The binder covers a mixed surface on a DinB family protein from Micromonosporaceae: helices, neighbouring strands and nearby loops. All structures and binding effects described here are computed, and none is measured.

Target sequence: MDTTSLRQGYAELIAEARRGGFGQPPAGEWSAEQIIAHVAANDELLAETTEHVLSGNRRAYYNHDAVDTAKLTEIVAAHGNLEALTDWLEKTSSRLVELAGRLDEKMPTMVHTTIRDGDLTRVDQPWPWPRAIKVQAGHHLPAHLAQLRALRV

Starting design, a 64-residue minibinder: MKIDFKNLTEEEFQEILKAIEDASEEEILALFKPGKYQAISQSEIIFMAVLWLALENRDFKKEQ

In silico complex, binder last:
């Protein structure tokens, strides 16, 4: 499938993260580091699912480990700083872009997709997998770019 | 729109998804334009991602 929008979304987010200048988040919201850790961790989940789709398997997608704040805190600590997290994002995004490019946008492959917001389940059903990649490019990355920009001081 | 994303129950959320099932892409985009949001909570980002997934699923079904 065409990956132009996906690549552009990652390039913009990475460039913003590398500019720096982020302040403290509002109480209960993610820091710049946690936002980048979330996007990179989610790339690994998306890439794993995409690999299984390409090999003829349909492993479920579950966002929990990418949105769990305790997990994100551990990821941030393990990488040490925003620069290291952003370097990791560059690698995870490059892998996802490569795999997504191998998808047929018209393939009928459904992936059971579970999306949680804390303890609340928002999605728990099969979803056409190429369309999940389109949502990553068209909405999810732009939303996190806006979220990151809101932290700039 | 006055959605309290943090206090939205699963039942209310599914009702919203059902209510937009027949909405045009233009109607959905008019309510939730990306890039005009100044401060986005995680609950709002999740809600918007799910709305976009629902729209893409409808378009995919039409193309099959």
């Amino acid at each position: 499938m065409d990956t132009t929008s996906l690549r552009q979304g990652y390039a913009e987010l990475i460039a913003e993260a590398r500019r720096g200048g982020f302040g403290q988040p509002p109480a209960g919201e993610w820091s710049a580091e946690q936002i980048i850790a979330h996007v990179a961790a989610n790339d690994e989940l998306l890439a794993e699912t995409t690999e299984h789709v390409l090999s003829g398997n349909r492993r479920a997608y579950y966002n929990h480990d990418a949105v769990d704040t305790a997990k994100l805190t551990e990821i941030v600590a393990a990488h040490g700083n925003l620069e290291a997290l952003t370097d990791w994002l560059e690698k995870t995004s490059s892998r996802l872009v490569e795999l997504a490019g191998r998808l047929d946008e018209k393939m009928p492959t459904m992936v059971h997709t579970t999306i949680r917001d804390g303890d609340l389940t928002r999605v728990d059903q099969p979803w056409p997998w190429p369309r999940a990649i389109k949502v990553q490019a068209g909405h999810h990355l732009p939303a996190h770019l806006a979220q990151l920009r809101a932290l700039r001081v | 729109m006055k959605i309290d994303f943090k206090n939205l129950t699963e039942e209310e959320f599914q009702e919203i998804l059902k209510a937009i099932e027949d909405a045009s892409e233009e109607e959905i985009l008019a309510l939730f334009k990306p890039g005009k949001y100044q401060a986005i909570s995680q609950s709002e980002i999740i809600f918007m991602a799910v709305l976009w997934l629902a729209l893409e699923n409808r378009d995919f079904k039409k193309e099959q």

Each mutant is made from, and compared with, the best design so far. Replacements are always in the binder.

## Mutant 1

Problem: Binder Q42, in helix 3, rests against target W30. Following Q42K, how does predicted binding compare?

Solution: It is better, and Q42K is kept. Lysine retains W30 and hydrogen-bonds to the backbone of target G28, while its own backbone bonds to E29. This tighter hold on the loop probably explains the gain.

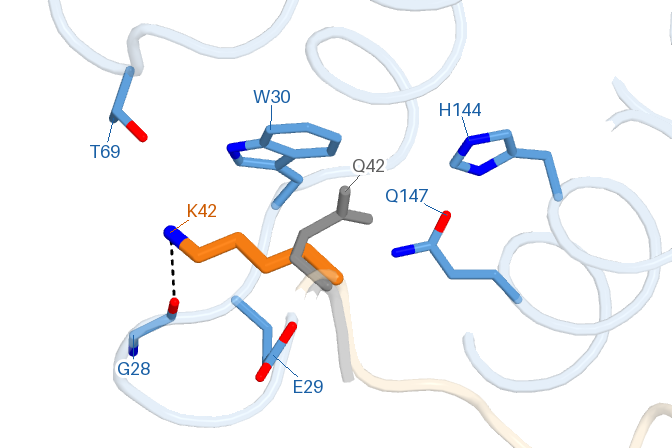
Q42K near target G28, E29 and W30, with the old side chain gray, the new one orange and target residues blue. The close-ups each come from a single predicted structure, whose polar contacts are dashed; the text counts only contacts that most of the models share.

## Mutant 2

Problem: In helix 3, I46 touches target D117, and N57 meets target W127 and P128. Hypothetically, would I46Y+N57V make binding worse or better?

Solution: Much worse, by prediction, with no reliable placement of the binder. Tyrosine may be too bulky, or branched valine may strain the helix.

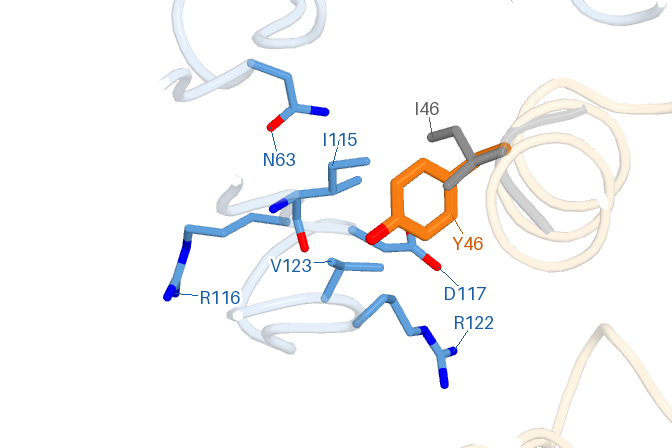
I46Y near target I115, D117 and R122.

## Mutant 3

Problem: K42 holds the target's G28–W30 loop. L53 and N57 share target W127, and E56 forms salt bridges with target R131 and K134. What does K42R+L53S+E56D+N57T do to affinity?

Solution: Predicted affinity falls sharply, and the pose is uncertain. Serine offers little hydrophobic surface and aspartate has less reach, but neither is tested alone.

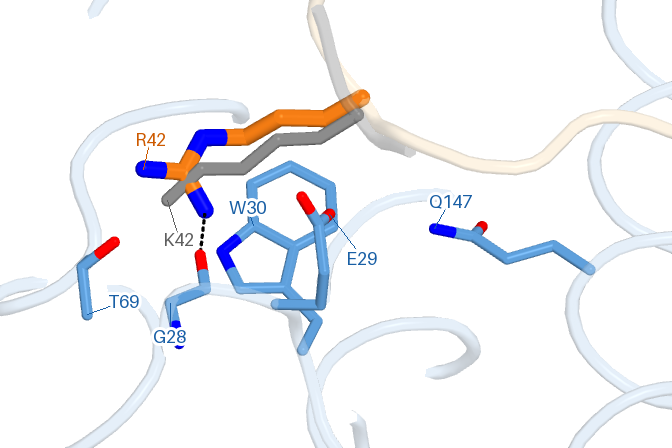
K42R near target G28, E29 and W30.

## Mutant 4

Problem: I46 touches target D117, while W52, further along helix 3, lies against target V135 and H139. Should I46L+W52F be avoided?

Solution: No, predicted binding improves, and both are kept. Leucine adds target I115 and R122, phenylalanine retains both neighbours, and binder E25 gains a hydrogen bond to H139. Either replacement could be improving the fit.

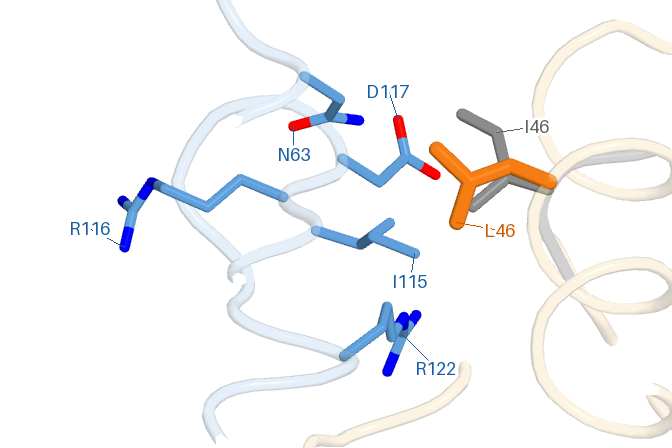
I46L near target I115, D117 and R122.

## Mutant 5

Problem: E10, in helix 1, touches target L120 and bonds to T121's backbone. L46 contacts target I115, D117 and R122. Is binding worse or better with E10D+L46R?

Solution: The prediction is far worse, without a dependable pose. Aspartate may fall short of T121, or arginine may crowd its surroundings.

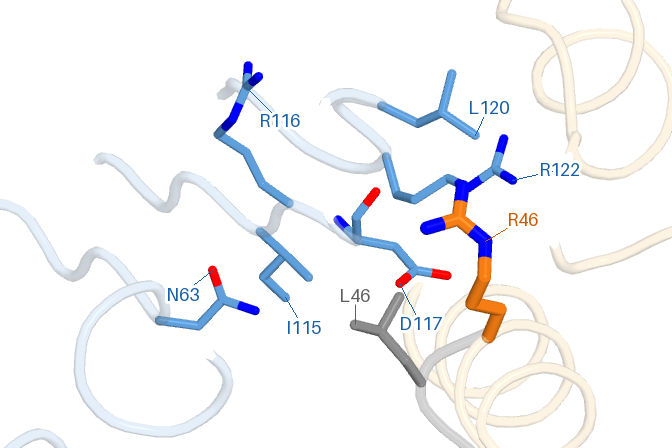
L46R, overlaid on the earlier pose, near target I115, D117 and R122.

## Mutant 6

Problem: Q14 in helix 1 grazes target R122, loop residue S41 grazes target E29 and Q147, and E56 pairs with target R131 and K134. How does Q14W+S41A+E56Q compare?

Solution: It is expected to bind much worse, and its placement is unclear. Neutral glutamine cannot form E56's salt bridges, which is one plausible cause.

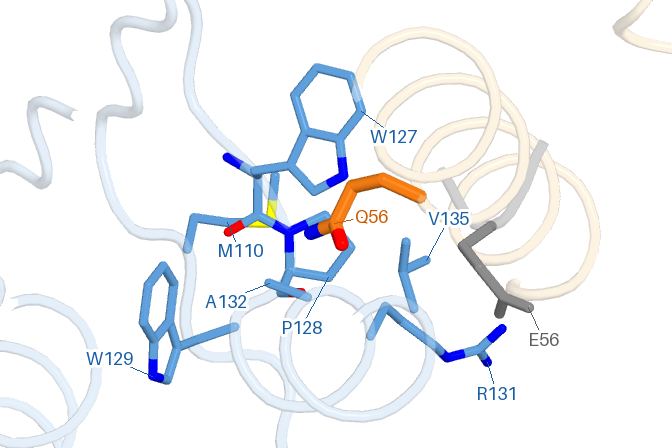
E56Q, overlaid on the earlier pose, near target R131 and V135.

## Mutant 7

Problem: Along helix 3, F52 meets target V135 and H139, F60 meets target P108, P128 and R131, and E63 pairs with R131. Would F52E+F60M+E63A weaken or strengthen binding?

Solution: It greatly weakens predicted binding, leaving no trustworthy pose. Losing two aromatic rings and a charge pair together is probably costly.

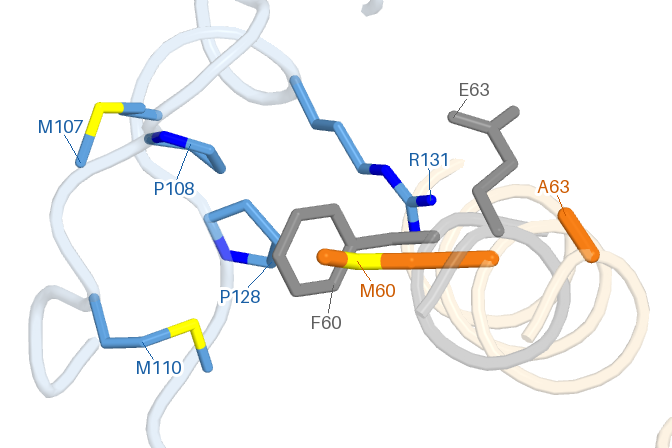
F60M+E63A near target P108, P128 and R131.

## Mutant 8

Problem: F60 lies against target P108, P128 and R131. How does F60A affect affinity?

Solution: Computed affinity decreases. Alanine reaches only R131, and binder L46 and M48 also lose contacts. The ring's value likely lies in covering both prolines, whose nonpolar faces suit aromatic partners.

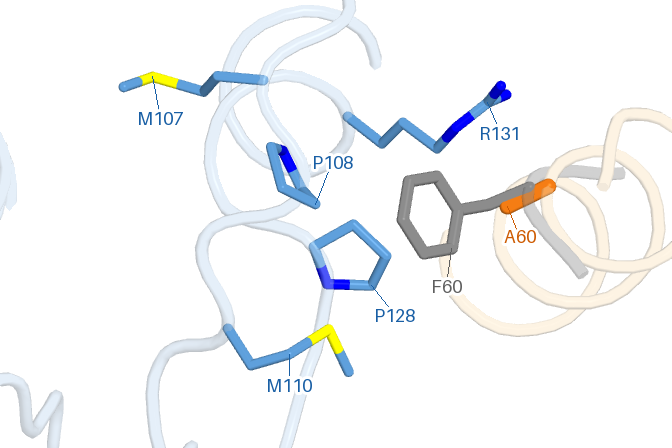
F60A near target P108, P128 and R131.

## Mutant 9

Problem: Loop residue Y37 brushes target A146. In helix 3, I45 sits against target A143, H144 and Q147, and D59 brushes target R131. Should Y37W+I45L+D59W be avoided?

Solution: Yes, predicted binding drops steeply, and no convincing pose emerges. The tryptophans or leucine's different shape may fit poorly; the contacts cannot settle it.

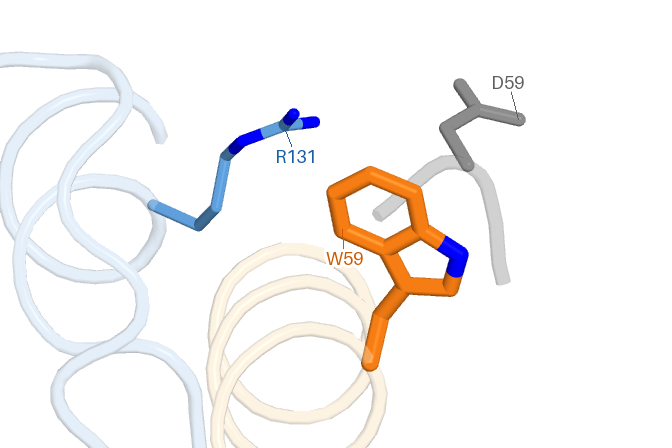
D59W, overlaid on the earlier pose, near target R131.

## Mutant 10

Problem: E10 contacts target L120 and T121. In helix 3, S43 hydrogen-bonds to target D117, and L55 has no lasting partner. Is binding worse or better with E10Q+S43T+L55K?

Solution: It is predicted to be better, and all three are kept. Q10 retains the T121 bond and adds one to target R122, which binder T9 and F47 now also reach. T43 and K55 make no consistent contact. A firmer hold on R122 may explain the gain, though no replacement is isolated.

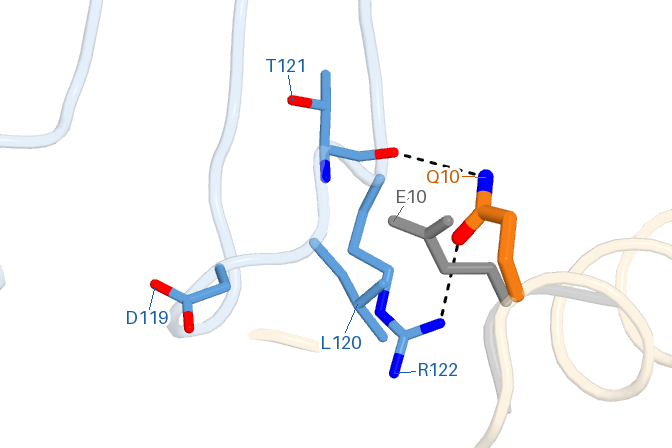
E10Q near target L120, T121 and R122.

## Mutant 11

Problem: In helix 3, K42 holds the target's G28–W30 loop, L46 touches target D117, F47 touches D117 and R122, and F52 meets V135 and H139. How does the binder fare after K42N+L46I+F47A+F52W?

Solution: Modelled binding is far worse. I46 and W52 retain their partners, but N42 loses G28 despite new bonds to E29 and Q147, and A47 loses contact. Binder residues 8–10 also lose their bonds to R122, so both anchors probably loosen.

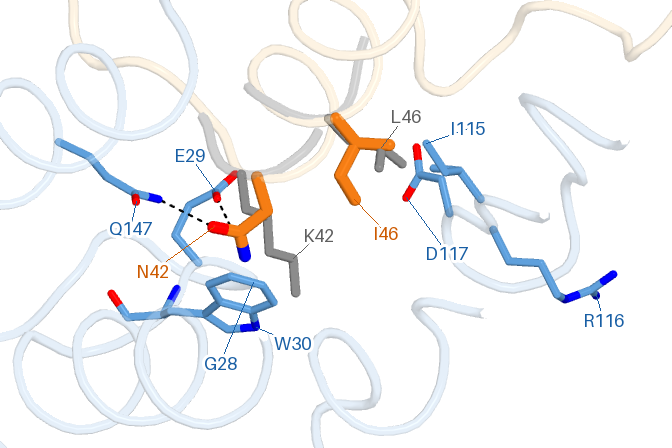
K42N+L46I near target G28, E29, W30 and D117.

## Mutant 12

Problem: F52 contacts target V135 and H139, E56 pairs with target R131 and K134, and N57 meets target W127 and P128. Would F52L+E56W+N57D hinder or help?

Solution: It hinders predicted binding severely. L52 loses V135, W56 touches W127 and R131, and D57 moves to target Q125. The salt bridges of binder E56 and E63 disappear, and the new contacts apparently cannot compensate.

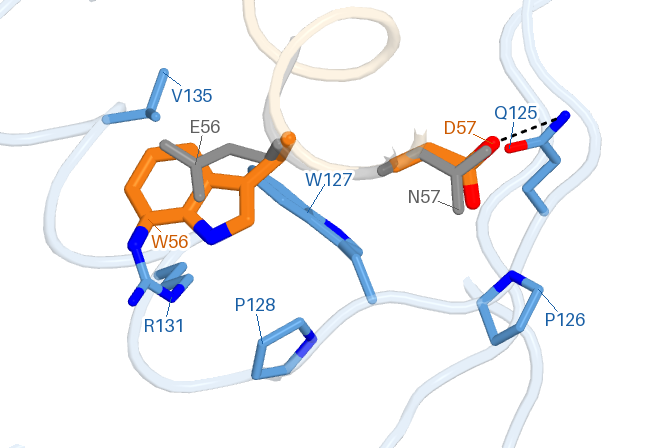
E56W+N57D near target Q125, W127 and R131, with the old binder overlaid on the new pose.

## Mutant 13

Problem: K42 bonds to target G28 and E29 and leans on W30. What is the effect of K42L on affinity?

Solution: Predicted affinity decreases. Leucine retains E29 and W30 but cannot hydrogen-bond to G28. Glutamine and asparagine also miss that bond, suggesting that lysine's long reach and charged tip matter.

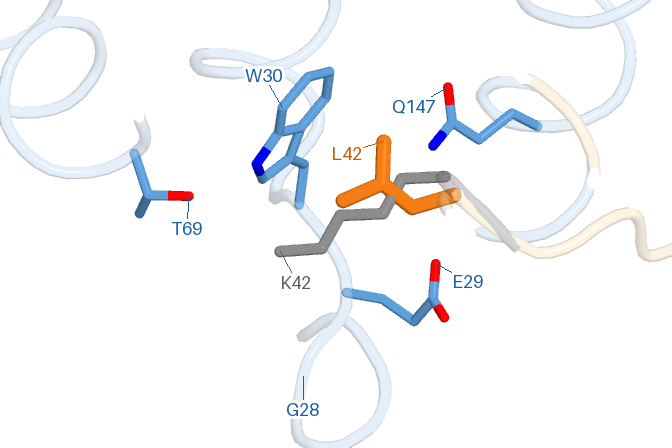
K42L near target G28, E29 and W30.

## Mutant 14

Problem: Y37 skims target A146, and L46 touches target D117. Should Y37K+L46K be avoided?

Solution: Not necessarily; the prediction is about neutral, and neither is kept. K46 forms a salt bridge with D117, while K37 has no stable partner. The effects may cancel, or both may be small.

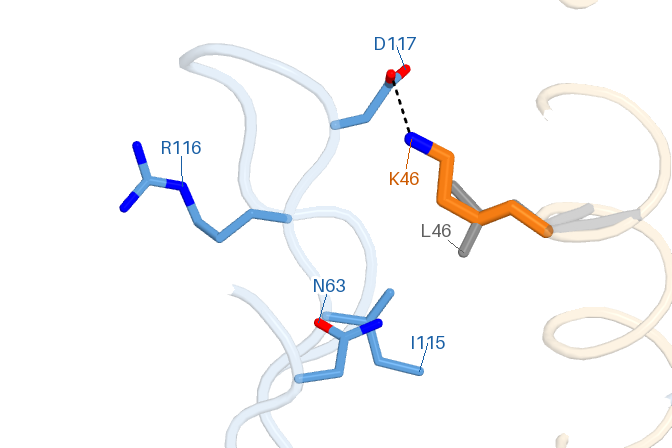
L46K near target I115 and D117.

## Mutant 15

Problem: F13, in helix 1, rests on target R122. D59 grazes target R131, and E63 pairs with it. Is binding worse or better with F13D+D59Y+E63D?

Solution: It is computed to be much worse, with the pose unresolved. Losing F13's ring could disturb the interface or the binder's fold, and D63 may be too short.

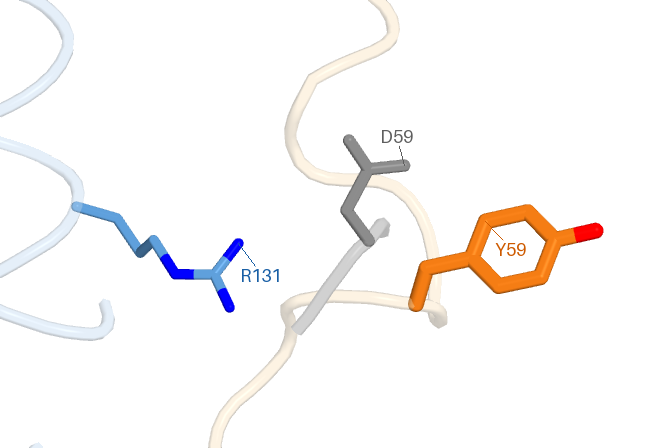
D59Y, overlaid on the earlier pose, near target R131.

## Mutant 16

Problem: L17 in helix 1 has no regular partner. Loop residue Q38 brushes target A146, S41 brushes target E29 and Q147, and F47 touches target D117 and R122. How does L17F+Q38A+S41T+F47I compare?

Solution: It is predicted to bind better, and all four are kept. F17 reaches target W127, T41 settles against E29, I47 retains R122, and A38 sits free. Binder M48 also gains target H139. The extra packing probably helps, but credit cannot be divided.

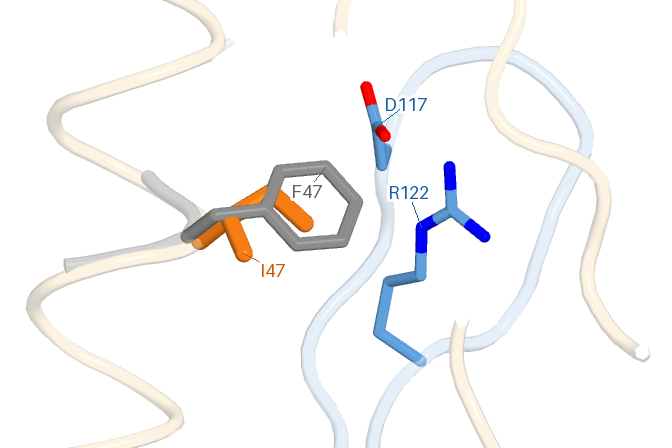
F47I near target D117 and R122.

## Mutant 17

Problem: N57 lies against target W127 and P128. Would N57L make binding worse or better?

Solution: Neither, by prediction, so N57 stays. Leucine touches the same residues, suggesting that asparagine's polar group is dispensable here.

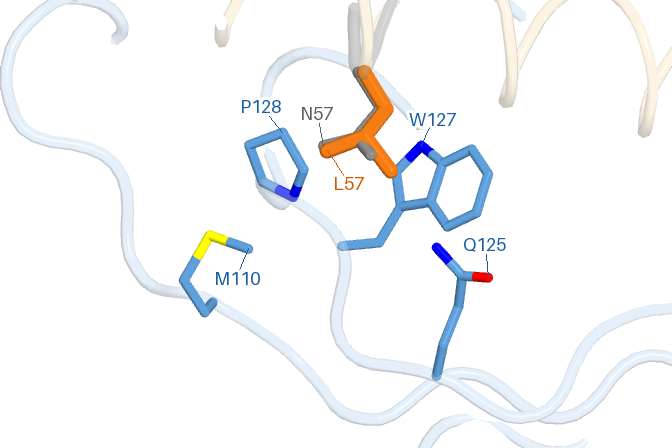
N57L near target W127 and P128.

## Mutant 18

Problem: K61, late in helix 3, makes no persistent target contact. How does K61R affect affinity?

Solution: There is no discernible predicted effect, so K61 stays. Arginine also finds no partner, which probably explains the result, although binder F60 loses contact with target R131.

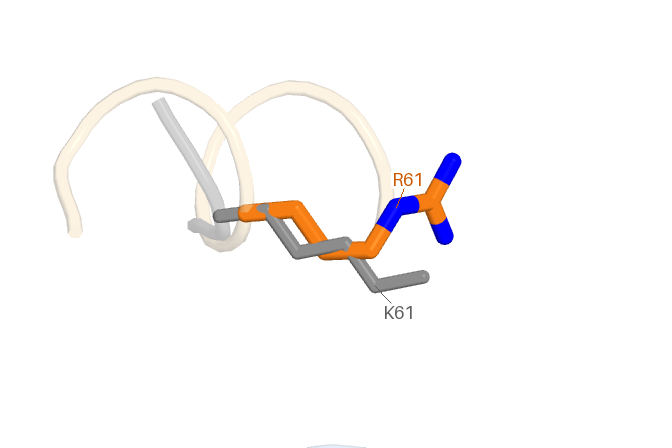
K61R, with no target residue close enough to draw.

## What this target wants

The best design overall is mutant 16, carrying E10Q+L17F+Q38A+S41T+Q42K+S43T+I46L+F47I+W52F+L55K. It is predicted to bind far better than the start, with a confidently modelled interface.

Final sequence: MKIDFKNLTQEEFQEIFKAIEDASEEEILALFKPGKYAAITKTEILIMAVLFLAKENRDFKKEQ

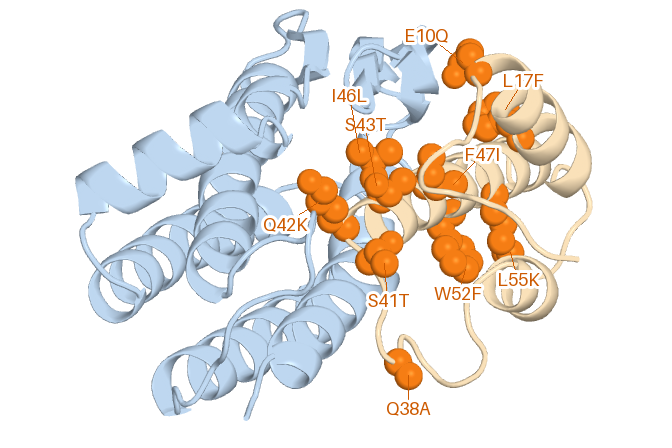
The final complex, with the target pale blue, the binder pale orange and side chains that differ from the start as orange spheres.

The predictions favor a helix 3 anchored at both ends, with lysine at binder position 42 for the target's G28–W30 loop and phenylalanine at 60 for target P108 and P128. Single replacements support both choices.

The remaining preferences rest on contacts and combined replacements. Nonpolar binder residues I45, V50, F52 and L53 cover the target's helices and strands, and F17 joins them at target W127. Glutamates at 56 and 63 complement target R131, with E56 also reaching K134. Binder residues 8–10, F13 and I47 gather around target R122. Position 46 appears to accept leucine or lysine, 57 asparagine or leucine, and 61 lysine or arginine.

The predictions argue against leucine at 42 and alanine at 60. Less certainly, they disfavor shortening or neutralizing the two glutamates, and putting small polar or acidic residues at 13, 52 or 53.